Scientist: A tyrosine on one helix of our target, the DNA-packaging protein of Butyribacter intestini, is ringed by loops from both chains of the starting antibody Fv.

The target sequence is: MAEITSKHRILCGLDSNDTSEDDVLSVYLKKAQNKVVKARYPFGCTDIQREETLDSYSENVDGLLVHYYNKIGADNETAHSDSGTSRTYMKDSDFLDDIVPVADVVL

The starting Fv is: VH: EVQLQQSGPELVKPGASVKMSCKASGYTIKYYPIHWNKQSHGKSLEWIGYIIPYLDEPGYNHKFKGKATLTVDKSSSTAYMDVRTLTSEDSAVYYCGRFARFAIQYWGQGTTLTVSS VL: DVLMTQTPLSLPVSLGDQASISCRSSQTLLDSNGISYLEWYLQKPGQSPKLLIYKVSNRFSGVPDRFSGSGSGTDFTLKISRVEAEDLGVYYCFQNTHLPYTFGGGTKLEIK

The predicted pose of the binder on its target:
């Protein structure tokens, strides 16, 4: 899924028509989207709720996409991204803390 | 293309303050740290600090804490550095730089500050 | 603070020579994941620095493959296989593993 648009390329510092990184961006976009949805609906959601969340929290998704793209390679290790080392500027939580989770709603 | 356009040269007296700017274009400033570096004439570079625009959060080299203040205006895509209580030791070229993928990838052209009585 | 010591301070060369520049840190630059955040920048006269190498050995986009970086721990080297006129200037190593981030003193590559 995770279709990459010119907006995504520009956000990540690429020319709008440079598709050479689309496969990598698609992986990170999917990861960013899943993190945002999970932060909003820790107990699961419908497809409609997912789409509404991604629309409502598009800035959170964009921020995480840029964050993951800038950390390619060495940043796949959990300890590195979560270590709080002086080199790491941003954590996943920096993009998720303003998302208020919905209580368990199994309908 | 990514560009960082810095404000023009400054000639100021000791004890004053100066605020210099770094205007970004060709990318979305919000998501990328901006670093600031100082280079005194004929000397190496010193790292001053960074600002994370998304969080509006600066980090400073301890040598510059209280001397430099880093801010950003996301709506104008402009980062600022205010240097206070100027002395001749503050005379230098100051560079802003966009950090990504573990390095300062793009640098502004520099702002020359001269502190003279 | 991490002290970054570059040698030599000045490196006179003829065009087409190999050049080798050393950078030594006062502490290991390995983080907990075994990664060293060591970069090389070139500053030509009257210009701002430009990134050449990041994470010890990775060439930045558009950097010719005659530039190579190597090293680990505390000892790092930048090599230029065939010096061209556009390579002349001052080379700085930079570490961003430990706060505060620090530069080396610079190595001037110049025509002898």
């Amino acid at each position: 899924m995770a279709e990459i648009t010119s907006k995504h390329r520009i956000l990540c510092g690429l020319d709008s028509n440079d598709t050479s990184e689309d496969d990598v961006l698609s992986v990170y976009l999917k990861k960013a989207q899943n993190k945002v949805v999970k932060a909003r609906y820790p107990f699961g959601c419908t497809d409609i709720q997912r789409e509404e969340t991604l629309d409502s929290y598009s800035e959170n998704v964009d921020g995480l996409l840029v964050h993951y793209y800038n950390k390619i390679g060495a940043d796949n290790e959990t300890a590195h991204s979560d270590s709080g080392t002086s080199r790491t500027y941003m954590k996943d939580s920096d993009f998720l803390d303003d998302i208020v989770p919905v209580a368990d709603v199994v309908l | 293309e990514v560009q960082l356009q810095q404000s023009g040269p400054e000639l100021v007296k000791p004890g004053a303050s100066v605020k210099m700017s770094c205007k970004a274009s060709g990318y979305t400033i919000k998501y990328y740290p901006i670093h600031w570096n100082k280079q005194s004439h004929g000397k190496s570079l010193e790292w001053i600090g960074y600002i994370i625009p998304y969080l509006d959060e600066p980090g400073y080299n301890h040598k510059f804490k209280g001397k430099a203040t880093l801010t950003v205006d996301k709506s104008s895509s402009t980062a600022y550095m205010d240097v206070r209580t100027l002395t001749s030791e503050d005379s230098a070229v100051y560079y802003c730089g966009r950090f990504a993928r573990f390095a300062i990838q793009y640098w502004g052209q520099g702002t020359t500050l001269t502190v003279s009585s | 603070d991490v002290l970054m010591t570059q040698t030599p301070l000045s490196l006179p060369v003829s065009l087409g020579d190999q050049a080798s520049i050393s950078c030594r840190s006062s502490q290991t630059l390995l983080d907990s994941n075994g990664i060293s955040y060591l970069e090389w920048y070139l500053q030509k006269p009257g210009q701002s620095p430009k990134l050449l190498i990041y994470k010890v050995s990775n060439r930045f986009s558009g950097v010719p493959d005659r530039f190579s970086g190597s090293g680990s721990g505390t000892d790092f080297t930048l090599k230029i296989s065939r010096v061209e006129a556009e390579d002349l200037g001052v080379y700085y190593c930079f570490q961003n593993t430990h706060l505060p981030y620090t530069f080396g003193g610079g190595t001037k590559l110049e025509i002898k």

Colleague: That is target Tyr89. All structures and outcomes here are computed predictions, with nothing measured experimentally. Binder residues carry HC or LC for heavy or light chain, and unprefixed residues are the target's. Numbering is sequential along each chain, not an antibody scheme.

Scientist: Each step builds on the current lead, initially the starting Fv. What does HC Y32F/R101G do?

Colleague: It ranks lower. HC Tyr32 in CDR-H1 hydrogen-bonds to the backbone of Leu11 and Cys12, and HC Arg101 in CDR-H3 to Tyr69. Neither replacement has the side-chain group for this, which may be why the variant cannot be placed reliably.

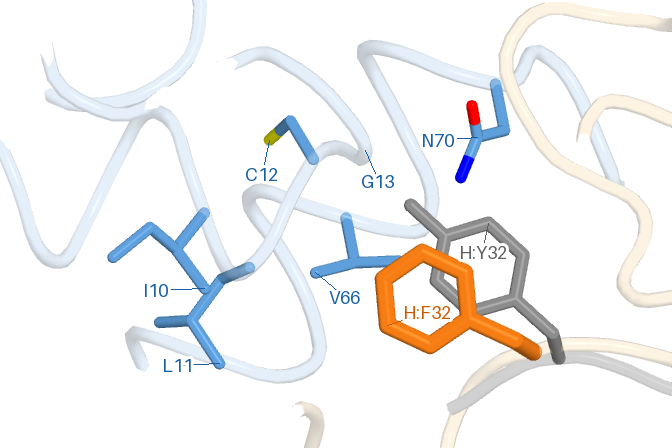
HC Y32F near Leu11, Cys12 and Val66, with the old side chain gray, the new one orange and target residues blue. Only one of the repeated predictions is pictured each time, with dashes for its possible hydrogen bonds; the description keeps to bonds found in a majority of the models.

Scientist: What about HC Y54S with LC Y37E?

Colleague: The modelled interface deteriorates sharply, leaving no dependable pose. HC Tyr54 in CDR-H2 rests against Phe95, and LC Tyr37 in CDR-L1 against Arg87. Glutamate could pair with arginine, but losing both rings probably costs too much packing.

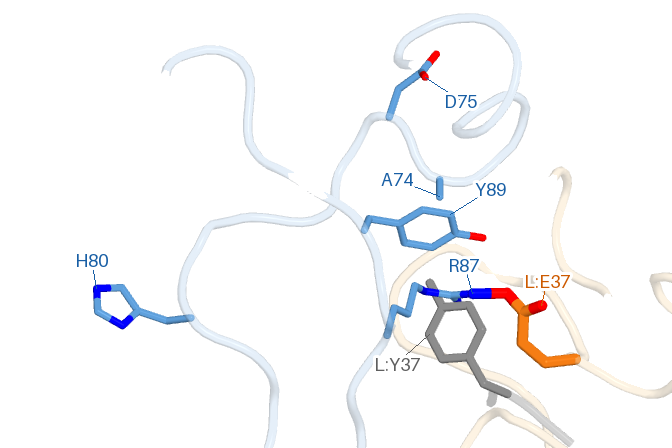
LC Y37E beside Ala74, Asp75, Arg87 and Tyr89.

Scientist: And HC K30Y/F99R?

Colleague: That ranks far lower, and its placement is uncertain. It removes the salt bridge from HC Lys30 to Glu59 and puts a charge where HC Phe99 lies against Tyr89. Either could be responsible.

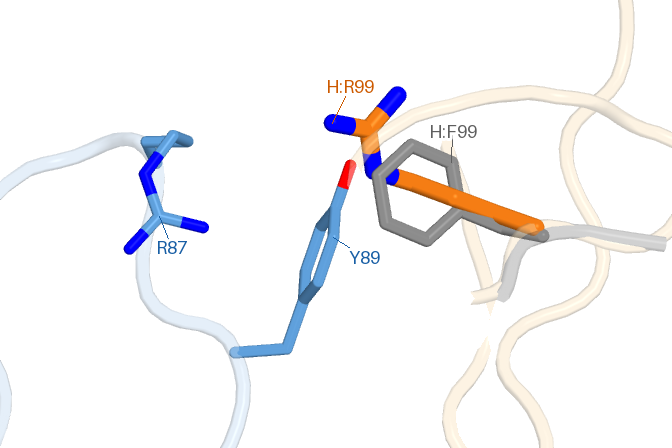
HC F99R overlaid on the earlier pose, near Arg87 and Tyr89.

Scientist: How does HC T28I with LC L99E fare?

Colleague: It ranks higher and becomes the current lead. In CDR-H1, HC Thr28 only grazes Leu11, whereas isoleucine packs against it, a plausible hydrophobic gain. In CDR-L3, LC Glu99 gives up leucine's contact with Ser86. The pose also shifts, parting HC His35 and HC Tyr50 from Tyr89 and LC Tyr37 from Arg87, so neither change can take sole credit.

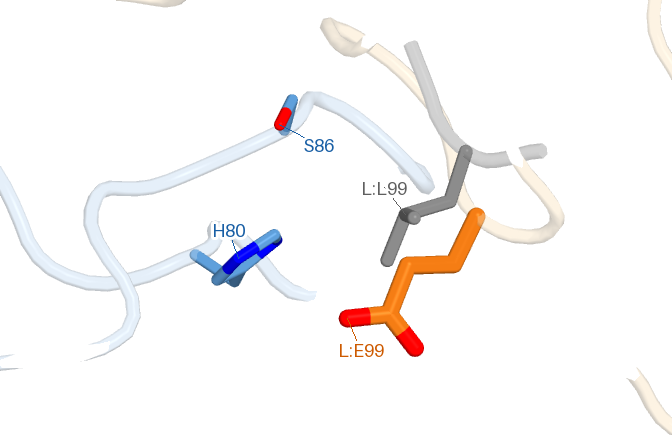
LC L99E with His80 and Ser86.

Scientist: From there, what about HC Y31R/Y54N with LC N96Q?

Colleague: It ranks much lower, without a credible pose. HC Tyr31 in CDR-H1 covers Leu11, Asp62, Gly63 and Val66, and a flat ring likely suits the helix surface that glycine leaves open. The ring against Phe95 also goes, and the backbone hydrogen bond between LC Asn96 and Ser86 may be disturbed.

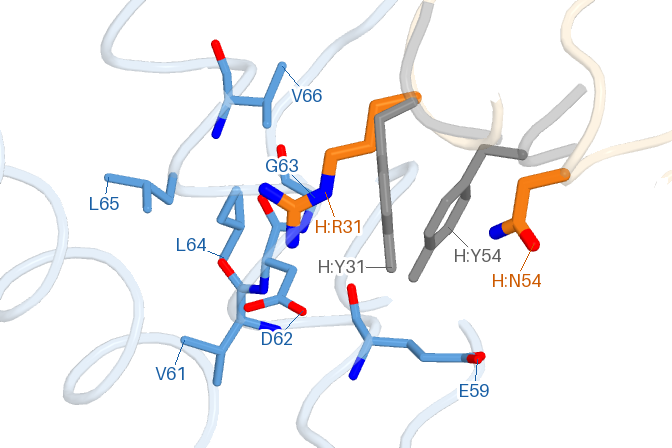
HC Y31R/Y54N superimposed on the earlier pose, near Glu59, Asp62, Gly63 and Val66.

Scientist: What happens with HC Y50Q/F99E/F102M?

Colleague: The modelled interface deteriorates. In a shifted pose, HC Glu99 forms a salt bridge with Arg87 and HC Met102 leans on it, while HC Gln50 finds no stable partner. These contacts apparently cannot replace the CDR-H3 rings against Tyr89 and Lys71.

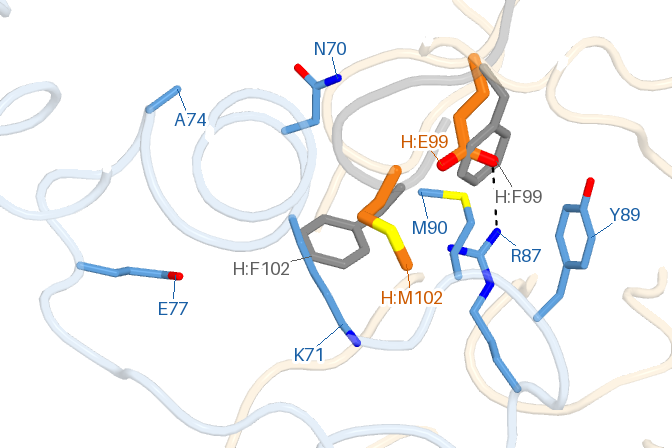
HC F99E/F102M among Lys71, Arg87 and Tyr89.

Scientist: And HC Y54H with LC D31E?

Colleague: This ranks lower. Histidine still meets Phe95, but LC Glu31 in CDR-L1 comes close to Glu77, where the aspartate merely brushes Thr85. Charge repulsion may outweigh gains elsewhere, including a hydrogen bond from LC Asn33 to Glu77.

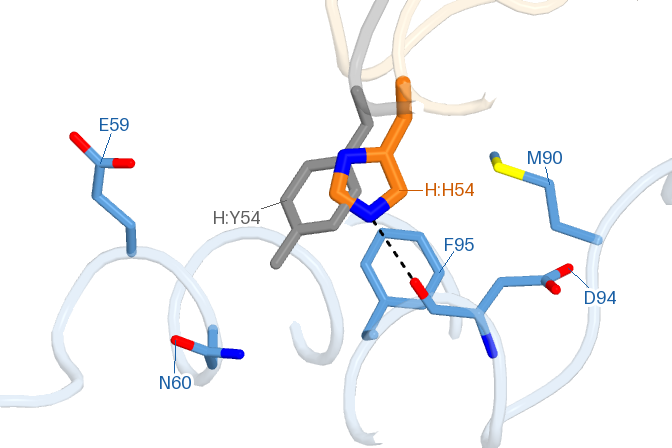
HC Y54H near Met90, Asp94 and Phe95.

Scientist: What about HC Y50A/Y54R with LC H98Y?

Colleague: It also ranks lower. HC Arg54 keeps the Phe95 contact, adding salt bridges to Glu59 and Asp98 and a hydrogen bond to the Asp94 backbone. The pose moves, and neither HC Ala50 nor LC Tyr98 engages the target steadily. The contacts do not explain the drop.

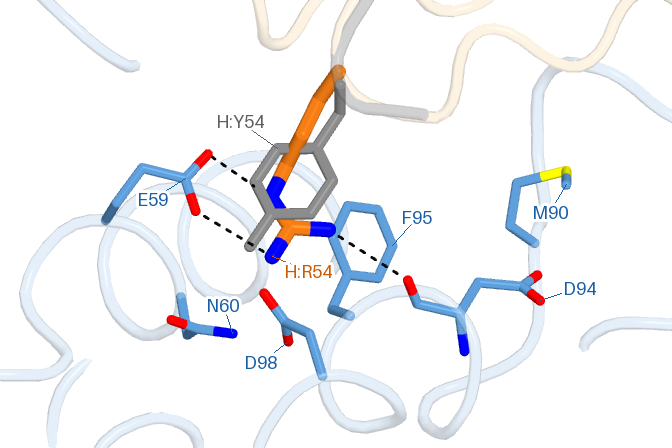
HC Y54R with Glu59, Asp94, Phe95 and Asp98.

Scientist: How about HC R101Y/F102T with LC D31A?

Colleague: The modelled interface deteriorates badly, and no clear pose emerges. HC Arg101 and HC Phe102 normally lie against Asn70 and Lys71, while LC Asp31 is peripheral. I suspect CDR-H3, though the changes are not separated.

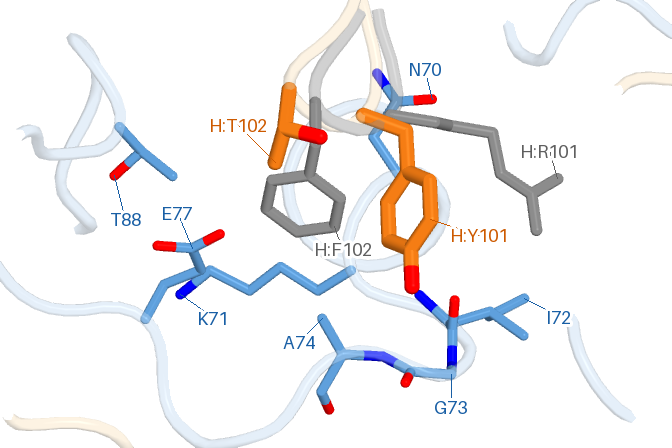
HC R101Y/F102T laid over the earlier pose, beside Asn70, Lys71 and Ile72.

Scientist: What does HC Y31F/R101K give?

Colleague: The ranking is essentially unchanged, so the current lead stays. Phenylalanine keeps the tyrosine's partners and adds Phe95, suggesting the hydroxyl is dispensable. Lysine, long and positive like arginine, retains Asn70 and reaches Tyr69.

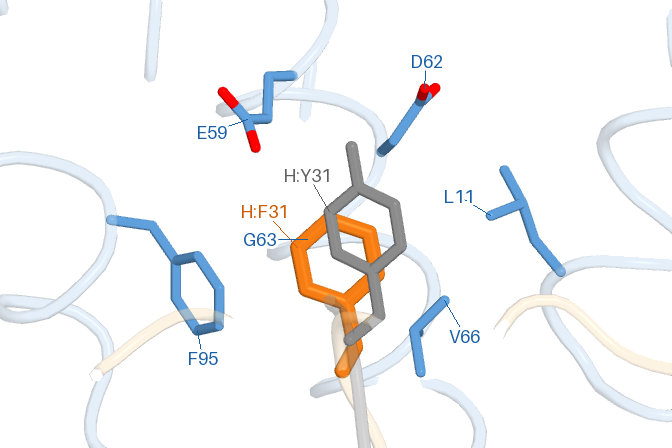
HC Y31F with Leu11, Asp62, Gly63, Val66 and Phe95.

Scientist: And HC Y31N/I52V/L55H?

Colleague: It ranks far lower, with no trustworthy placement. Small, polar asparagine probably cannot cover the Gly63 patch. The CDR-H2 changes also shorten HC Ile52 and make HC Leu55 more polar, where both touch the greasy Met90.

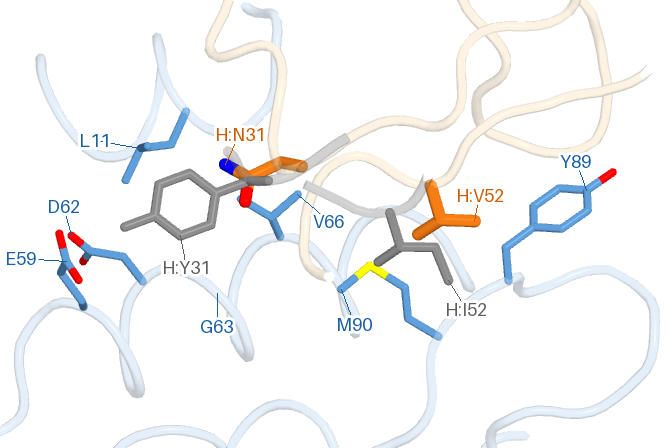
HC Y31N/I52V near Leu11, Gly63, Val66 and Met90.

Scientist: What about HC Y31K/H35L/R101M?

Colleague: The modelled interface deteriorates severely, and the pose is unresolved. Lysine brings a flexible, charged chain to a largely nonpolar patch. HC His35 has no steady contact to lose, but replacing it, or HC Arg101 beside Asn70, could contribute.

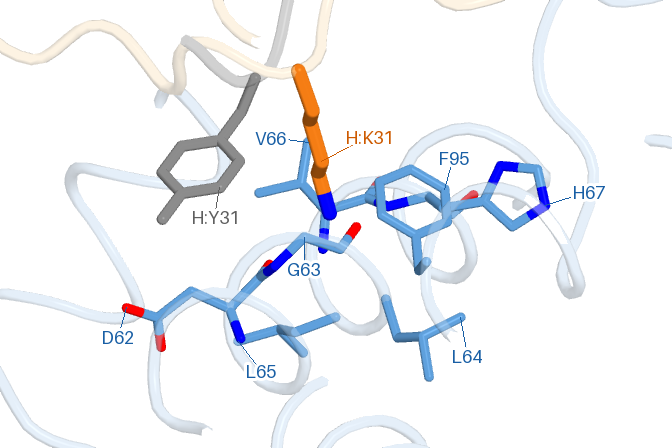
HC Y31K overlaid on the earlier pose, near Asp62, Gly63 and Val66.

Scientist: How does HC Y31M with LC Y37R do?

Colleague: It ranks much lower and cannot be positioned with confidence. LC Tyr37 has no stable target contact in the current lead, so suspicion falls on losing the ring over Gly63, although the added charge may matter too.

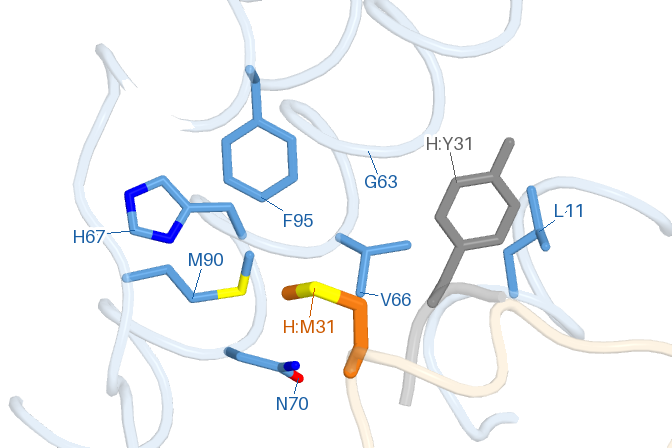
HC Y31M among Leu11, Gly63, Val66 and Phe95.

Scientist: And HC Y31L/Y50H/A100N?

Colleague: Again it ranks far lower, lacking a reliable pose. HC Tyr50 and HC Ala100 only skim Arg87 and Asn70. With the methionine result, this suggests that HC position 31 needs a ring and not just hydrophobicity, though no step isolates it.

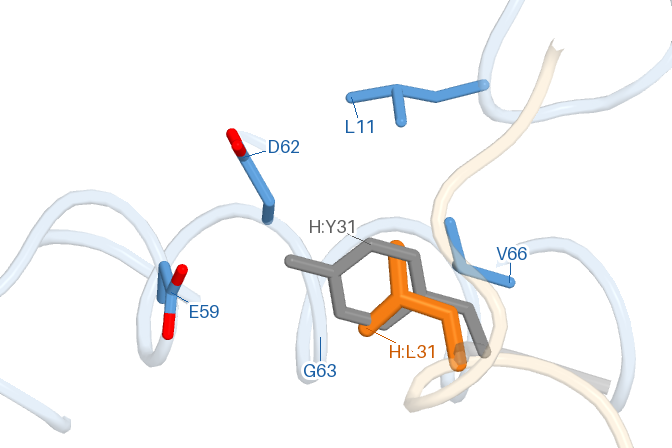
HC Y31L beside Leu11, Asp62, Gly63 and Val66.

Scientist: What comes of HC I52L with LC S32F?

Colleague: The modelled interface improves, making this the current lead. HC Leu52 keeps Met90 and also reaches Arg87. In CDR-L1, LC Phe32 settles against Thr78, where serine hardly reaches Thr85, and HC Pro33 gains contact with Thr88. The extra packing from either change could help.

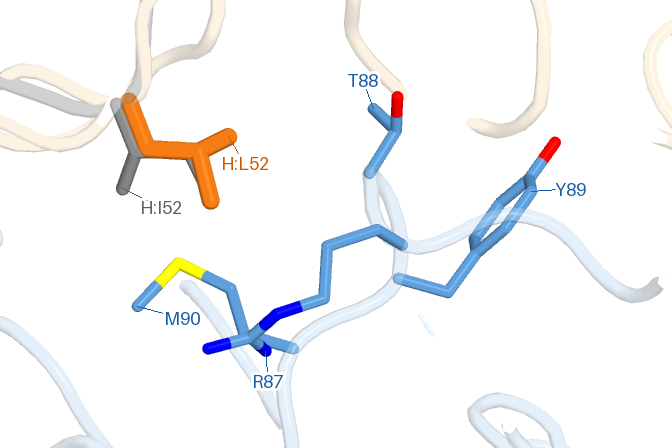
HC I52L with Arg87, Thr88, Tyr89 and Met90.

Scientist: What about HC Y50L/F102G with LC Y37K?

Colleague: It ranks far lower, with no convincing pose. In the current lead, HC Tyr50 lies against Arg87, HC Phe102 against Lys71 and Tyr89, and LC Tyr37 against Tyr89. Removing these rings probably hollows out the interface, and glycine may loosen CDR-H3.

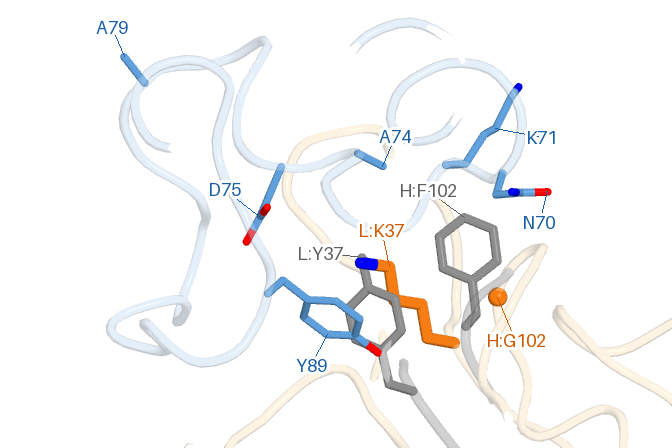
HC F102G and LC Y37K near Lys71, Ala74 and Tyr89.

Scientist: And HC I34M with LC Y37K/K55Q?

Colleague: This ranks higher and is carried forward. LC Lys37 still packs against Tyr89, so the previous drop more likely reflects its HC changes. HC Met34, like isoleucine, makes no steady target contact, and LC Gln55 in CDR-L2 trades a faint touch of Ile72 for one of Ala74. Thr88 leaves HC Pro33 for HC Tyr50 and LC Tyr101, and HC Tyr54 loses contact with Met90. No single contact explains the gain.

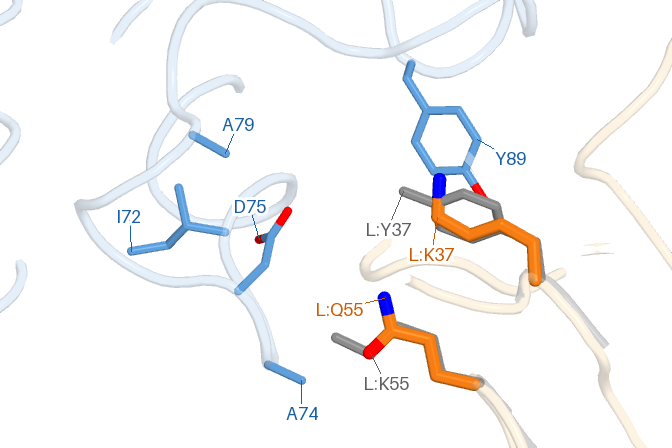
LC Y37K/K55Q with Ile72, Ala74, Asp75 and Tyr89.

Scientist: Which design is best overall?

Colleague: That one, combining HC T28I/I34M/I52L with LC S32F/Y37K/K55Q/L99E. It ranks far higher than the start, and its interface is predicted with moderate confidence.

Its sequence is: VH: EVQLQQSGPELVKPGASVKMSCKASGYIIKYYPMHWNKQSHGKSLEWIGYILPYLDEPGYNHKFKGKATLTVDKSSSTAYMDVRTLTSEDSAVYYCGRFARFAIQYWGQGTTLTVSS VL: DVLMTQTPLSLPVSLGDQASISCRSSQTLLDFNGISKLEWYLQKPGQSPKLLIYQVSNRFSGVPDRFSGSGSGTDFTLKISRVEAEDLGVYYCFQNTHEPYTFGGGTKLEIK

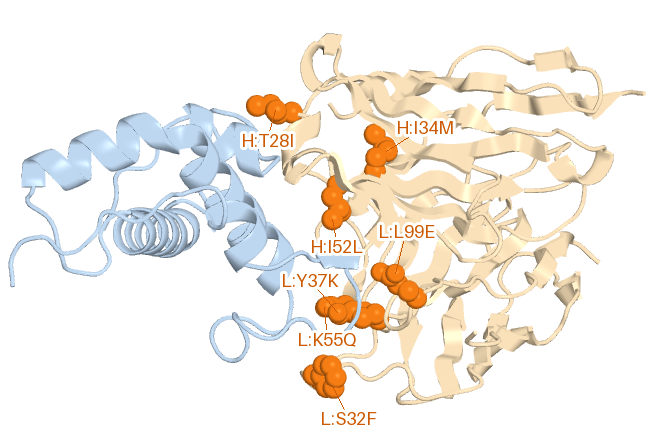
The whole final complex, with the target pale blue, the binder pale orange and side chains that differ from the start as orange spheres.

Scientist: So what does this target want from a binder?

Colleague: The predictions favor an aromatic ring at HC position 31 over Gly63 and Val66. Around it, HC Ile28 meets Leu11, HC Tyr32 hydrogen-bonds to the Leu11 backbone, and HC Lys30 pairs with Glu59. They also favor HC Phe99 and HC Phe102 around Tyr89, HC Tyr50 against Arg87 and Thr88, HC Tyr54 on Phe95, and leucines at HC positions 52 and 55 on Met90. A long, positive side chain suits HC position 101 beside Tyr69 and Asn70. CDR-L3 hydrogen-bonds along Thr85 to Arg87, and HC Glu57 forms a salt bridge with Arg87.

Because the changes come in groups, each preference is an inference. The predictions argue against trading those HC rings for small, aliphatic or charged side chains, even when new salt bridges appear, and against bringing a negative charge close to Glu77.